Researcher: The target is an RNase III domain-containing protein from Herpotrichiellaceae: MAQIQFDLTRAEEITRYQFRDRGLLYEALQSATRDRDELTGEIHESDGNRRLAKLGFAVLELAVVDEWFRRGMSHRELDLLRKKFLAKDYLSDAAQQKALHTCLSMSQRQENIAAPPMTMKLVLSAVMGAVWLDADLNLSEGLNNVKWVMQTFGSVYLYCS

The starting nanobody, numbered sequentially along its chain, is: QVQLQESGGGLVQAGGSLRLSCAASGSISDDSLMGWYRQAPGKQREFVAISNSRGTYVAGSVKGRFTISRDNAKNTVYLQMNSLEPEDTAVYYCNVLDFYGDYWGQGTQVTVSA

Modelled complex:
Amino acid sequence: MAQIQFDLTRAEEITRYQFRDRGLLYEALQSATRDRDELTGEIHESDGNRRLAKLGFAVLELAVVDEWFRRGMSHRELDLLRKKFLAKDYLSDAAQQKALHTCLSMSQRQENIAAPPMTMKLVLSAVMGAVWLDADLNLSEGLNNVKWVMQTFGSVYLYCS
Amino acid sequence: QVQLQESGGGLVQAGGSLRLSCAASGSISDDSLMGWYRQAPGKQREFVAISNSRGTYVAGSVKGRFTISRDNAKNTVYLQMNSLEPEDTAVYYCNVLDFYGDYWGQGTQVTVSA
Repeated sequence: MAQIQFDLTRAEEITRYQFRDRGLLYEALQSATRDRDELTGEIHESDGNRRLAKLGFAVLELAVVDEWFRRGMSHRELDLLRKKFLAKDYLSDAAQQKALHTCLSMSQRQENIAAPPMTMKLVLSAVMGAVWLDADLNLSEGLNNVKWVMQTFGSVYLYCS
Repeated sequence: QVQLQESGGGLVQAGGSLRLSCAASGSISDDSLMGWYRQAPGKQREFVAISNSRGTYVAGSVKGRFTISRDNAKNTVYLQMNSLEPEDTAVYYCNVLDFYGDYWGQGTQVTVSA
């Protein structure tokens, strides 16, 4: 219980976003699990954050394209934005540089060991999905919040040094 | 490019208040992130507060005591620091994260005596 609240508080600090429904953030930090019951052999599976991550990645793409459109940028610039902000390696690196991997609910919390890039992409995408849902059907607020979190993970759009 | 001028640091007794200012030269957009970080001797630099047109966030360690505000007409961000504690002693850095660049001030010393 205390560790869960500490992890949630740290994840809010990392994303610079305070959740109204911290249950959404909790879900975003869950890894998929596959456990075998030693007595029966039965397999117990949990999808973890994977469904939320799918939603989050879609909203991330919307945020990138919406910002590109509103800034009147060229198609070439959109290609650069998509390569930068939607790439697995970028999302993983950004999440790990901010130490988001230390907030995961995995059985081991090893601050000096990098999480797999796909795991970190899923976590960051799921967090974006959680941020989107936290606006509770206020769609413009939800998009604004996702853009805010994208921005706090580094220069949001182009030519970040 | 963007250059930052910080002011308002100094020495204050515990329980006191200070207001830091950071003026950005040049043109910056309302959606640029402007904010404050601090670094105490022997510690890593830590986040304090940021703001832009989309939102505002203040670090949990200073929430309720510190308030960030921004005057877009003057391209200036302020950090109002109340109920200061000796643990708040640090060099405070202004940061602007714009679409094209990441800019840092020189820092201003804040010292809180017991």

Where does it sit?

Modeller: It lies across the target's helical residues W148, Q151 and T152, with CDR2 reaching toward E13 and R16 and CDR3 toward L158 and Y159. All structures and outcomes here are predictions, and real binding may differ.

Researcher: The first design has G55Y in CDR2 with L97S and F99E in CDR3. G55 grazes target W148, L97 rests on S155, and F99 on R71, M73 and L158. What happens?

Modeller: The prediction is essentially unchanged, so the starting design stays. Y55 packs on target N144, N145 and W148 and hydrogen-bonds to N145. S97 makes a backbone hydrogen bond with Y157, and E99 lies against Y157 and C160. Losses, including binder R54's salt bridge to target E67, may cancel these gains.

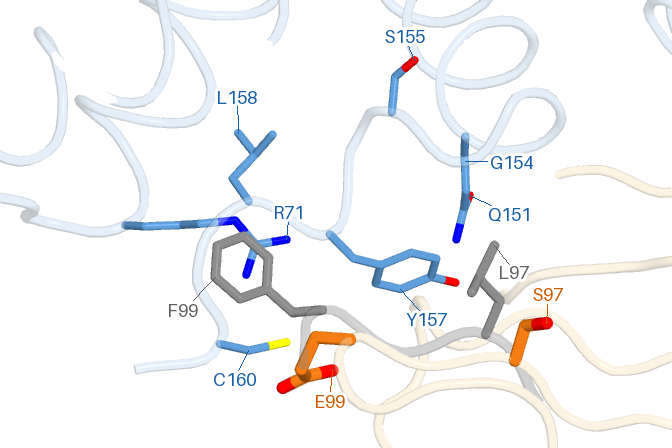
F99E and L97S near target R71, S155, Y157 and C160, with old side chains gray, new ones orange and target residues blue. Here and below, any dashes link polar atoms that lie close in one sampled model; the text goes by what most predictions agree on, which may be fewer bonds.

Researcher: What about S32K in CDR1 with F99W? S32 only brushes target Q151, and F99 has its contacts with R71, M73 and L158.

Modeller: It comes out far behind in the prediction, with no reliable placement. Both side chains grow, so crowding is possible.

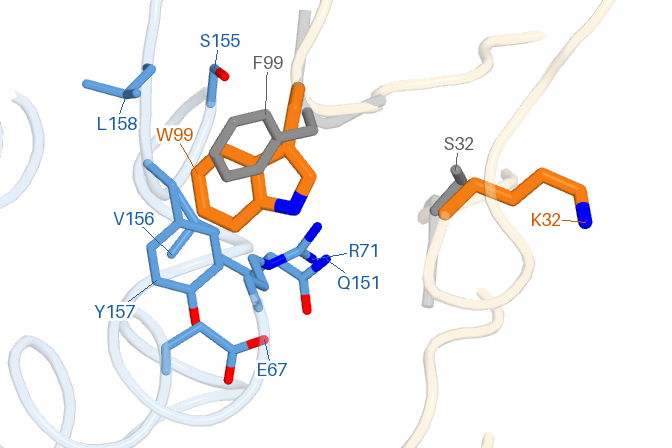
F99W and S32K on the earlier pose, near target R71, Q151 and L158.

Researcher: And I50W, Y57N and F99I? In CDR2, I50 packs on target R16, W148 and T152, and Y57 on E13, R16 and Y17.

Modeller: The predicted effect is strongly negative, and the docking is uncertain. Tryptophan may be too bulky at 50, while asparagine gives up a broad ring at 57.

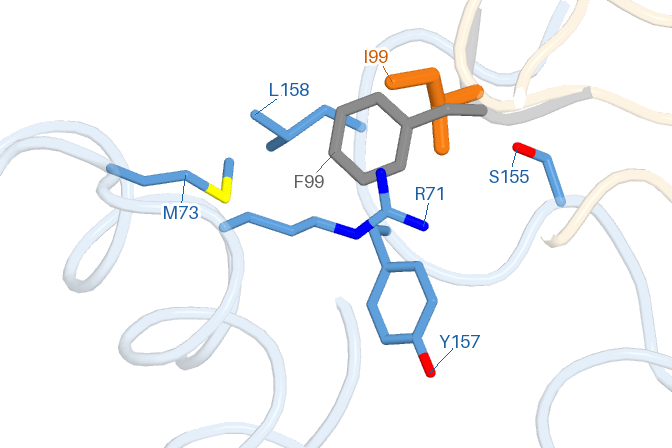
F99I on the earlier pose, near target R71, M73 and L158.

Researcher: Take Y57E, L97G and D98I. Y57 covers target E13, R16 and Y17, while L97 and, faintly, D98 touch S155.

Modeller: This is far inferior by the score, without a dependable pose. Glutamate would replace a ring with a negative charge near target E13, which could contribute.

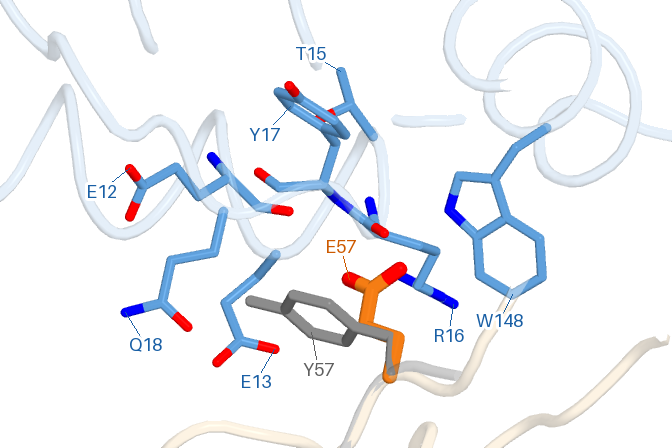
Y57E on the earlier pose, near target E13, R16 and Y17.

Researcher: How do D98R, F99N and Y100G fare? D98 skims target S155, F99 meets R71, M73 and L158, and Y100 lies on Y159.

Modeller: They are predicted to destabilize the complex greatly, leaving its geometry unclear. Removing both CDR3 rings may cost packing that nothing replaces.

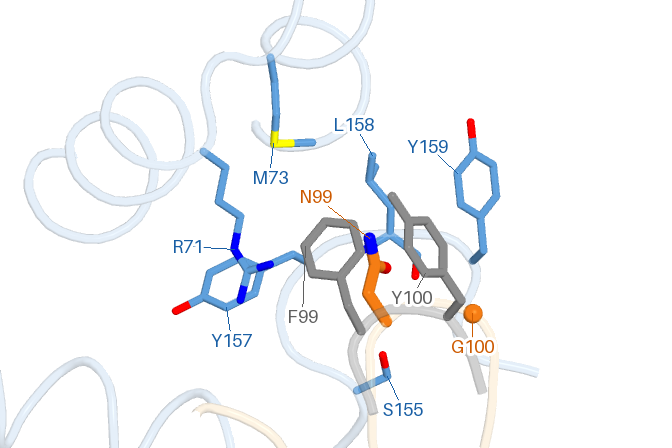
F99N and Y100G on the earlier pose, near target R71, M73, L158 and Y159.

Researcher: Suppose G55L, at the edge of target W148, comes with F99Y, at the R71, M73 and L158 patch.

Modeller: The design falls far behind in the prediction and has no trustworthy pose. F99Y adds only a hydroxyl, and 55 takes a larger tyrosine in the first design, so the cause is unclear.

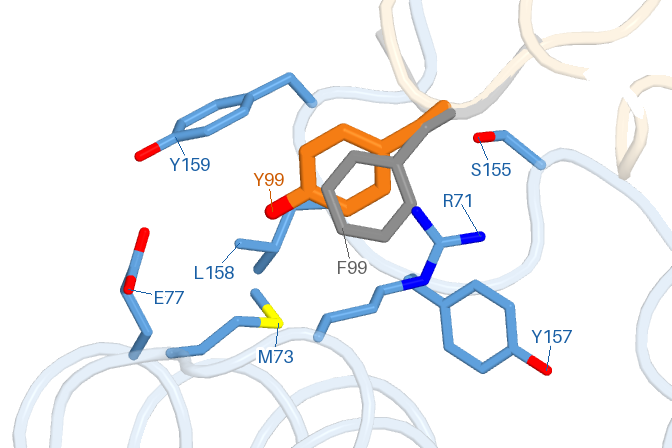
F99Y on the earlier pose, near target R71, M73 and L158.

Researcher: What of G55D and L97F, where glycine grazes target W148 and leucine sits on S155?

Modeller: The predicted effect is heavily negative, with the binder's position unresolved. A rigid ring may fit poorly at 97, though the new charge at 55 could matter too.

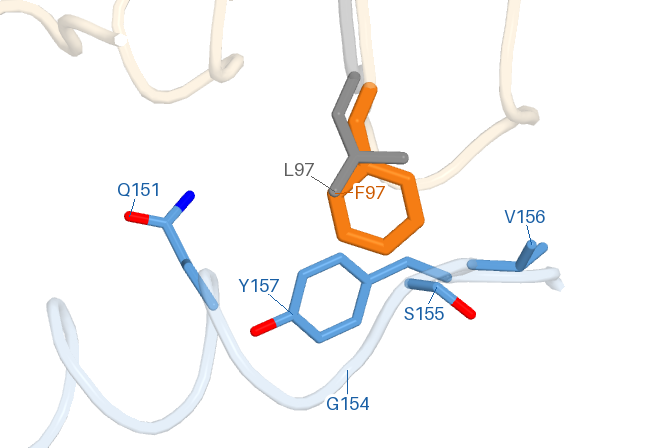
L97F near target Q151, S155 and Y157.

Researcher: Now D31N, L97D and F99G. D31 in CDR1 has a salt bridge to target R71 and a backbone hydrogen bond with Q151, and sits near the like-charged E67. L97 is on S155, and F99 on R71, M73 and L158.

Modeller: This is predicted to stabilize the complex and becomes the best design so far. The pose shifts. N31 keeps the Q151 bond, packs on target Y159 and hydrogen-bonds to the C160 backbone. D97 packs on Y159 and hydrogen-bonds to it, while G99 hardly touches V156 and Y159.

Elsewhere, binder S29 and R54 bond to the backbones of target Y159 and L158, and L33 gains Y159 but loses T152. Binder I50 loses R16. Plausibly, a neutral 31 eases repulsion from E67 and a small 99 lets the loops gather around Y159, but no single mutation can be credited.

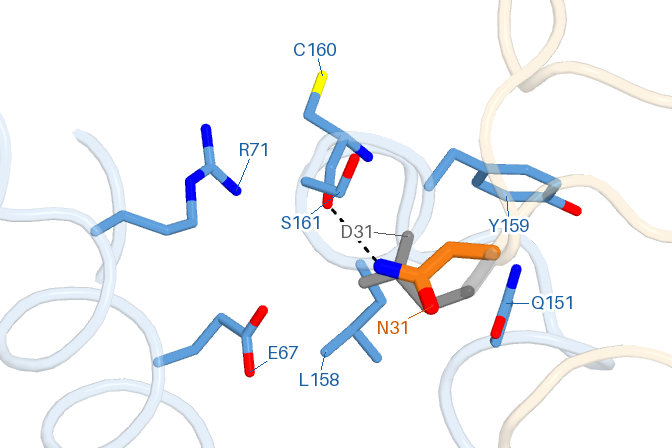
D31N near target E67, R71, Q151, Y159 and C160.

Researcher: On that design, consider S32T, I50V and Y57W. S32 brushes target Y159, I50 packs on W148, and Y57 on E13, R16, Y17 and Q18.

Modeller: It is much inferior by the score, and no pose is convincing. Valine may reach W148 less well, and tryptophan may not fit the tyrosine's space.

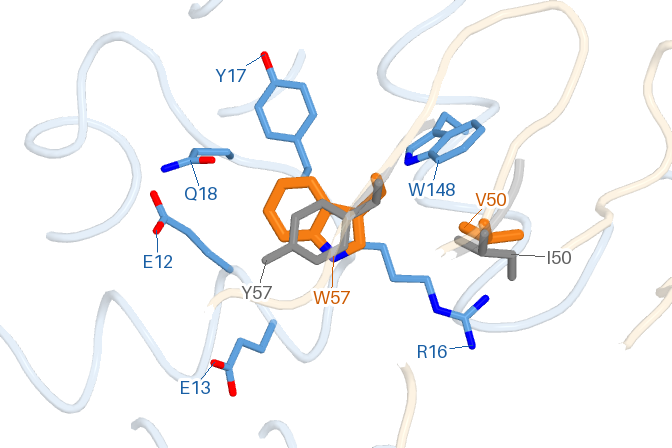
Y57W and I50V near target E13, R16, Y17 and W148.

Researcher: And D97S with G99S? D97 bonds to and packs on target Y159, and G99 lightly meets V156 and Y159.

Modeller: A large destabilization is predicted, with no settled arrangement. Serine may be too short to replace the aspartate's bond, or the loop may need glycine's flexibility.

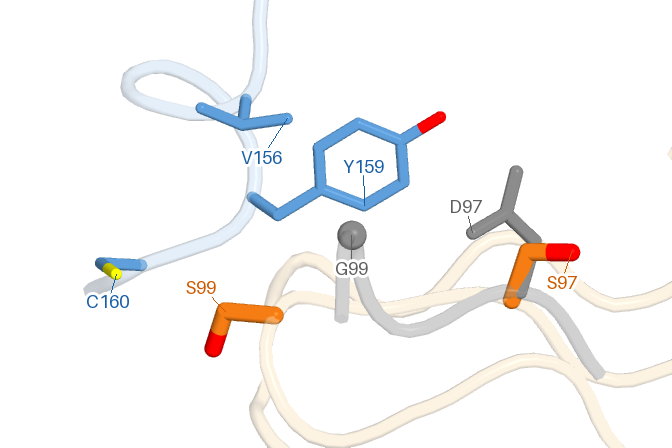
D97S and G99S on the earlier pose, near target V156, Y159 and C160.

Researcher: What follows from Y57R and Y100H? Y57 spans target E13 and R16 through Q18, while Y100 just reaches C160.

Modeller: The pair lands far behind in the prediction, without a credible pose. Arginine would put a positive charge beside target R16 and give up the ring's packing, which may both hurt.

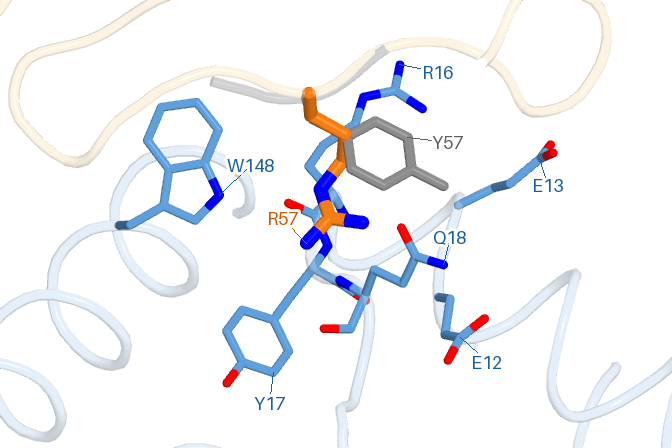
Y57R on the earlier pose, near target E13, R16, Y17 and Q18.

Researcher: Then I50V, D97R and D98F? I50 rests on target W148, D97 bonds to Y159, and D98 grazes Y159.

Modeller: The predicted effect is sharply negative, and placement is unreliable. A long, positive arginine probably cannot reproduce the aspartate's bond to Y159, though the other mutations may share the blame.

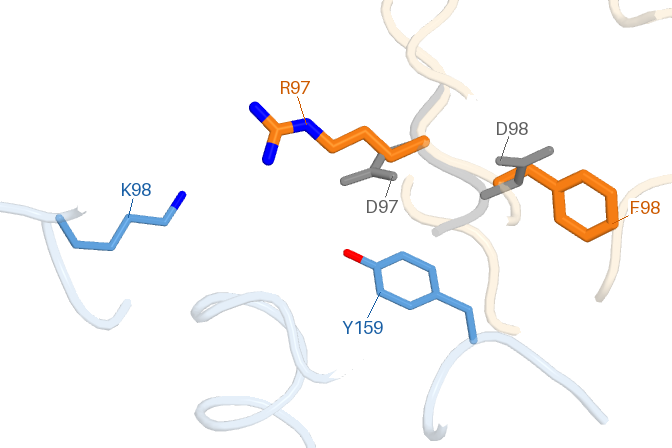
D97R and D98F on the earlier pose, near target K98 and Y159.

Researcher: How about I50Q and A59K in CDR2? I50 packs on target W148, and A59 has no lasting contact.

Modeller: This comes out ahead in the prediction and is now the best design so far. Q50 stays on W148, packs on target R16, and hydrogen-bonds to R16 and T152. K59 forms a salt bridge with E13. Framework Y37 gains a hydrogen bond to R16, while binder Y57 loses E13 and K63 loses Q18. The amide seems to suit the polar groups around W148, and lysine complements the glutamate, but their separate shares are unknown.

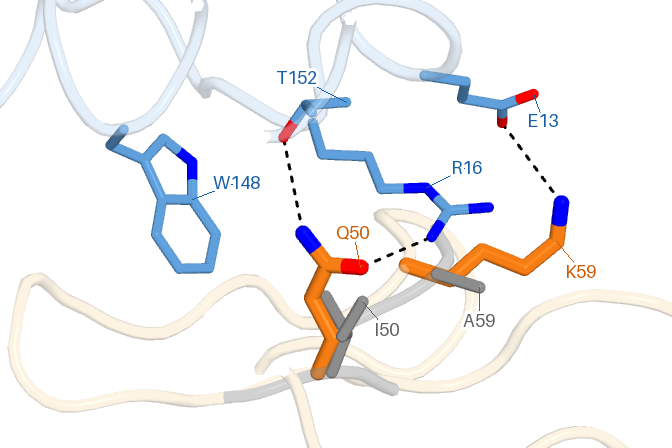
I50Q and A59K near target E13, R16, W148 and T152.

Researcher: From there, take S29N, L33A and D98I. S29 bonds to the target's Y159 backbone, L33 packs on W148, Q151 and Y159, and D98 skims Y159.

Modeller: By the score it is far inferior, with no clear docking. Alanine likely leaves a gap where leucine bridges two aromatic rings.

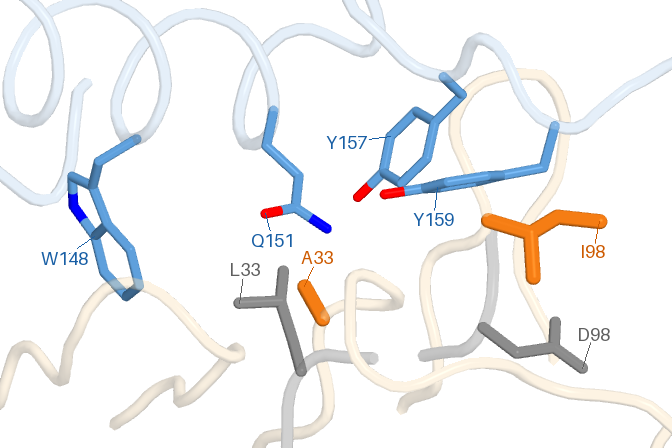
L33A and D98I near target W148, Q151 and Y159.

Researcher: What about N31D, Y57E and D97A? N31 contacts target Q151, Y159 and C160, Y57 lies on R16 and Y17, and D97 bonds to Y159.

Modeller: These are predicted to destabilize the complex severely, and the pose is in doubt. Alanine cannot make the side-chain bond to Y159, and aspartate lacks the amide hydrogens that probably serve the C160 backbone.

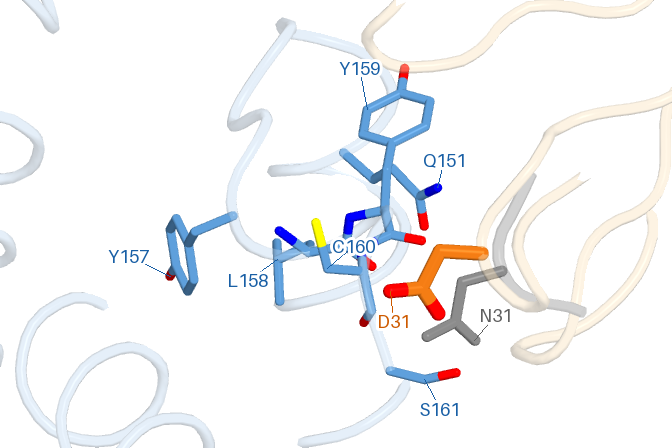
N31D on the earlier pose, near target Q151, Y159 and C160.

Researcher: And S29T with Y57E, where serine bonds to the target's Y159 backbone and tyrosine covers R16 and Y17?

Modeller: It trails far behind in the prediction, lacking a firm pose. Threonine keeps a hydroxyl, so the lost ring is the likelier cause, though unproven.

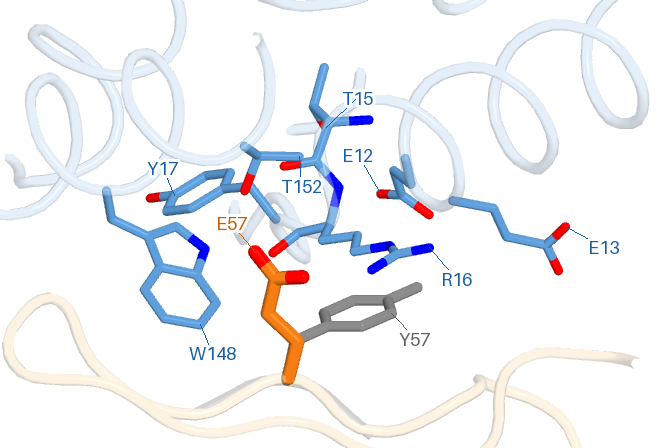
Y57E on the earlier pose, near target E13, R16 and Y17.

Researcher: What do S51G, N52D and T56S do in CDR2? S51 and T56 brush target W148, while N52 packs on it and hydrogen-bonds to Q151.

Modeller: The predicted effect is very negative, with no assured placement. Aspartate may disturb the Q151 bond by putting a charge against W148, and glycine may loosen the loop.

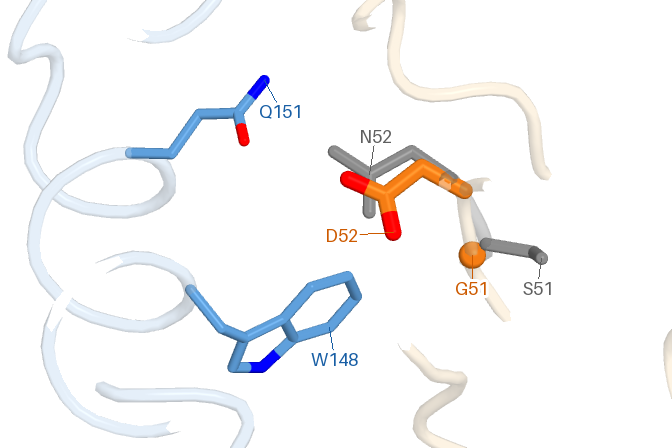
N52D and S51G on the earlier pose, near target W148 and Q151.

Researcher: Which design is best overall?

Modeller: The one carrying D31N, I50Q, A59K, L97D and F99G. It is far superior to the start by the score, and its predicted interface is confident: QVQLQESGGGLVQAGGSLRLSCAASGSISDNSLMGWYRQAPGKQREFVAQSNSRGTYVKGSVKGRFTISRDNAKNTVYLQMNSLEPEDTAVYYCNVDDGYGDYWGQGTQVTVSA

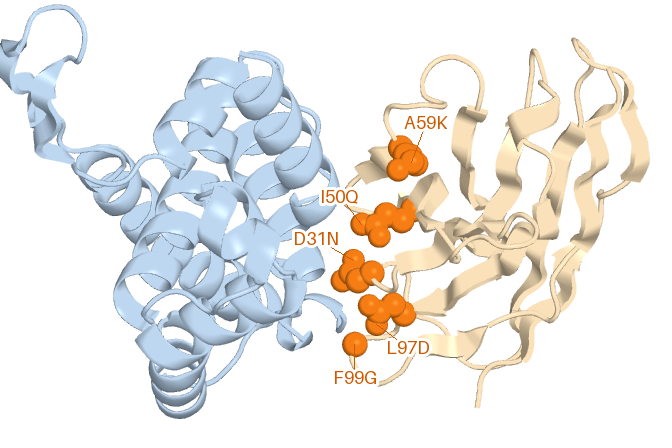
The final complex, target pale blue and binder pale orange, with side chains that differ from the start as orange spheres.

Researcher: So what does this target want from a binder?

Modeller: The predictions favor close packing on target W148 and Y159, surrounded by hydrogen bonds. Binder L33 supplies a hydrophobic bridge between them. Short polar side chains at 29, 31 and 97 engage Y159 and C160, with glycine nearby at 99. Amides at 50 and 52 lie on W148 while bonding to R16, T152 and Q151. Positive R54 and K59 pair with target E67 and E13, and binder Y37, F47 and Y57 surround R16.

They disfavor designs that replace Y57, shrink L33, put acids at 31 or 52, or swap out D97 once it meets Y159. Each of these comes with other mutations, so the cautions apply most firmly to the combinations.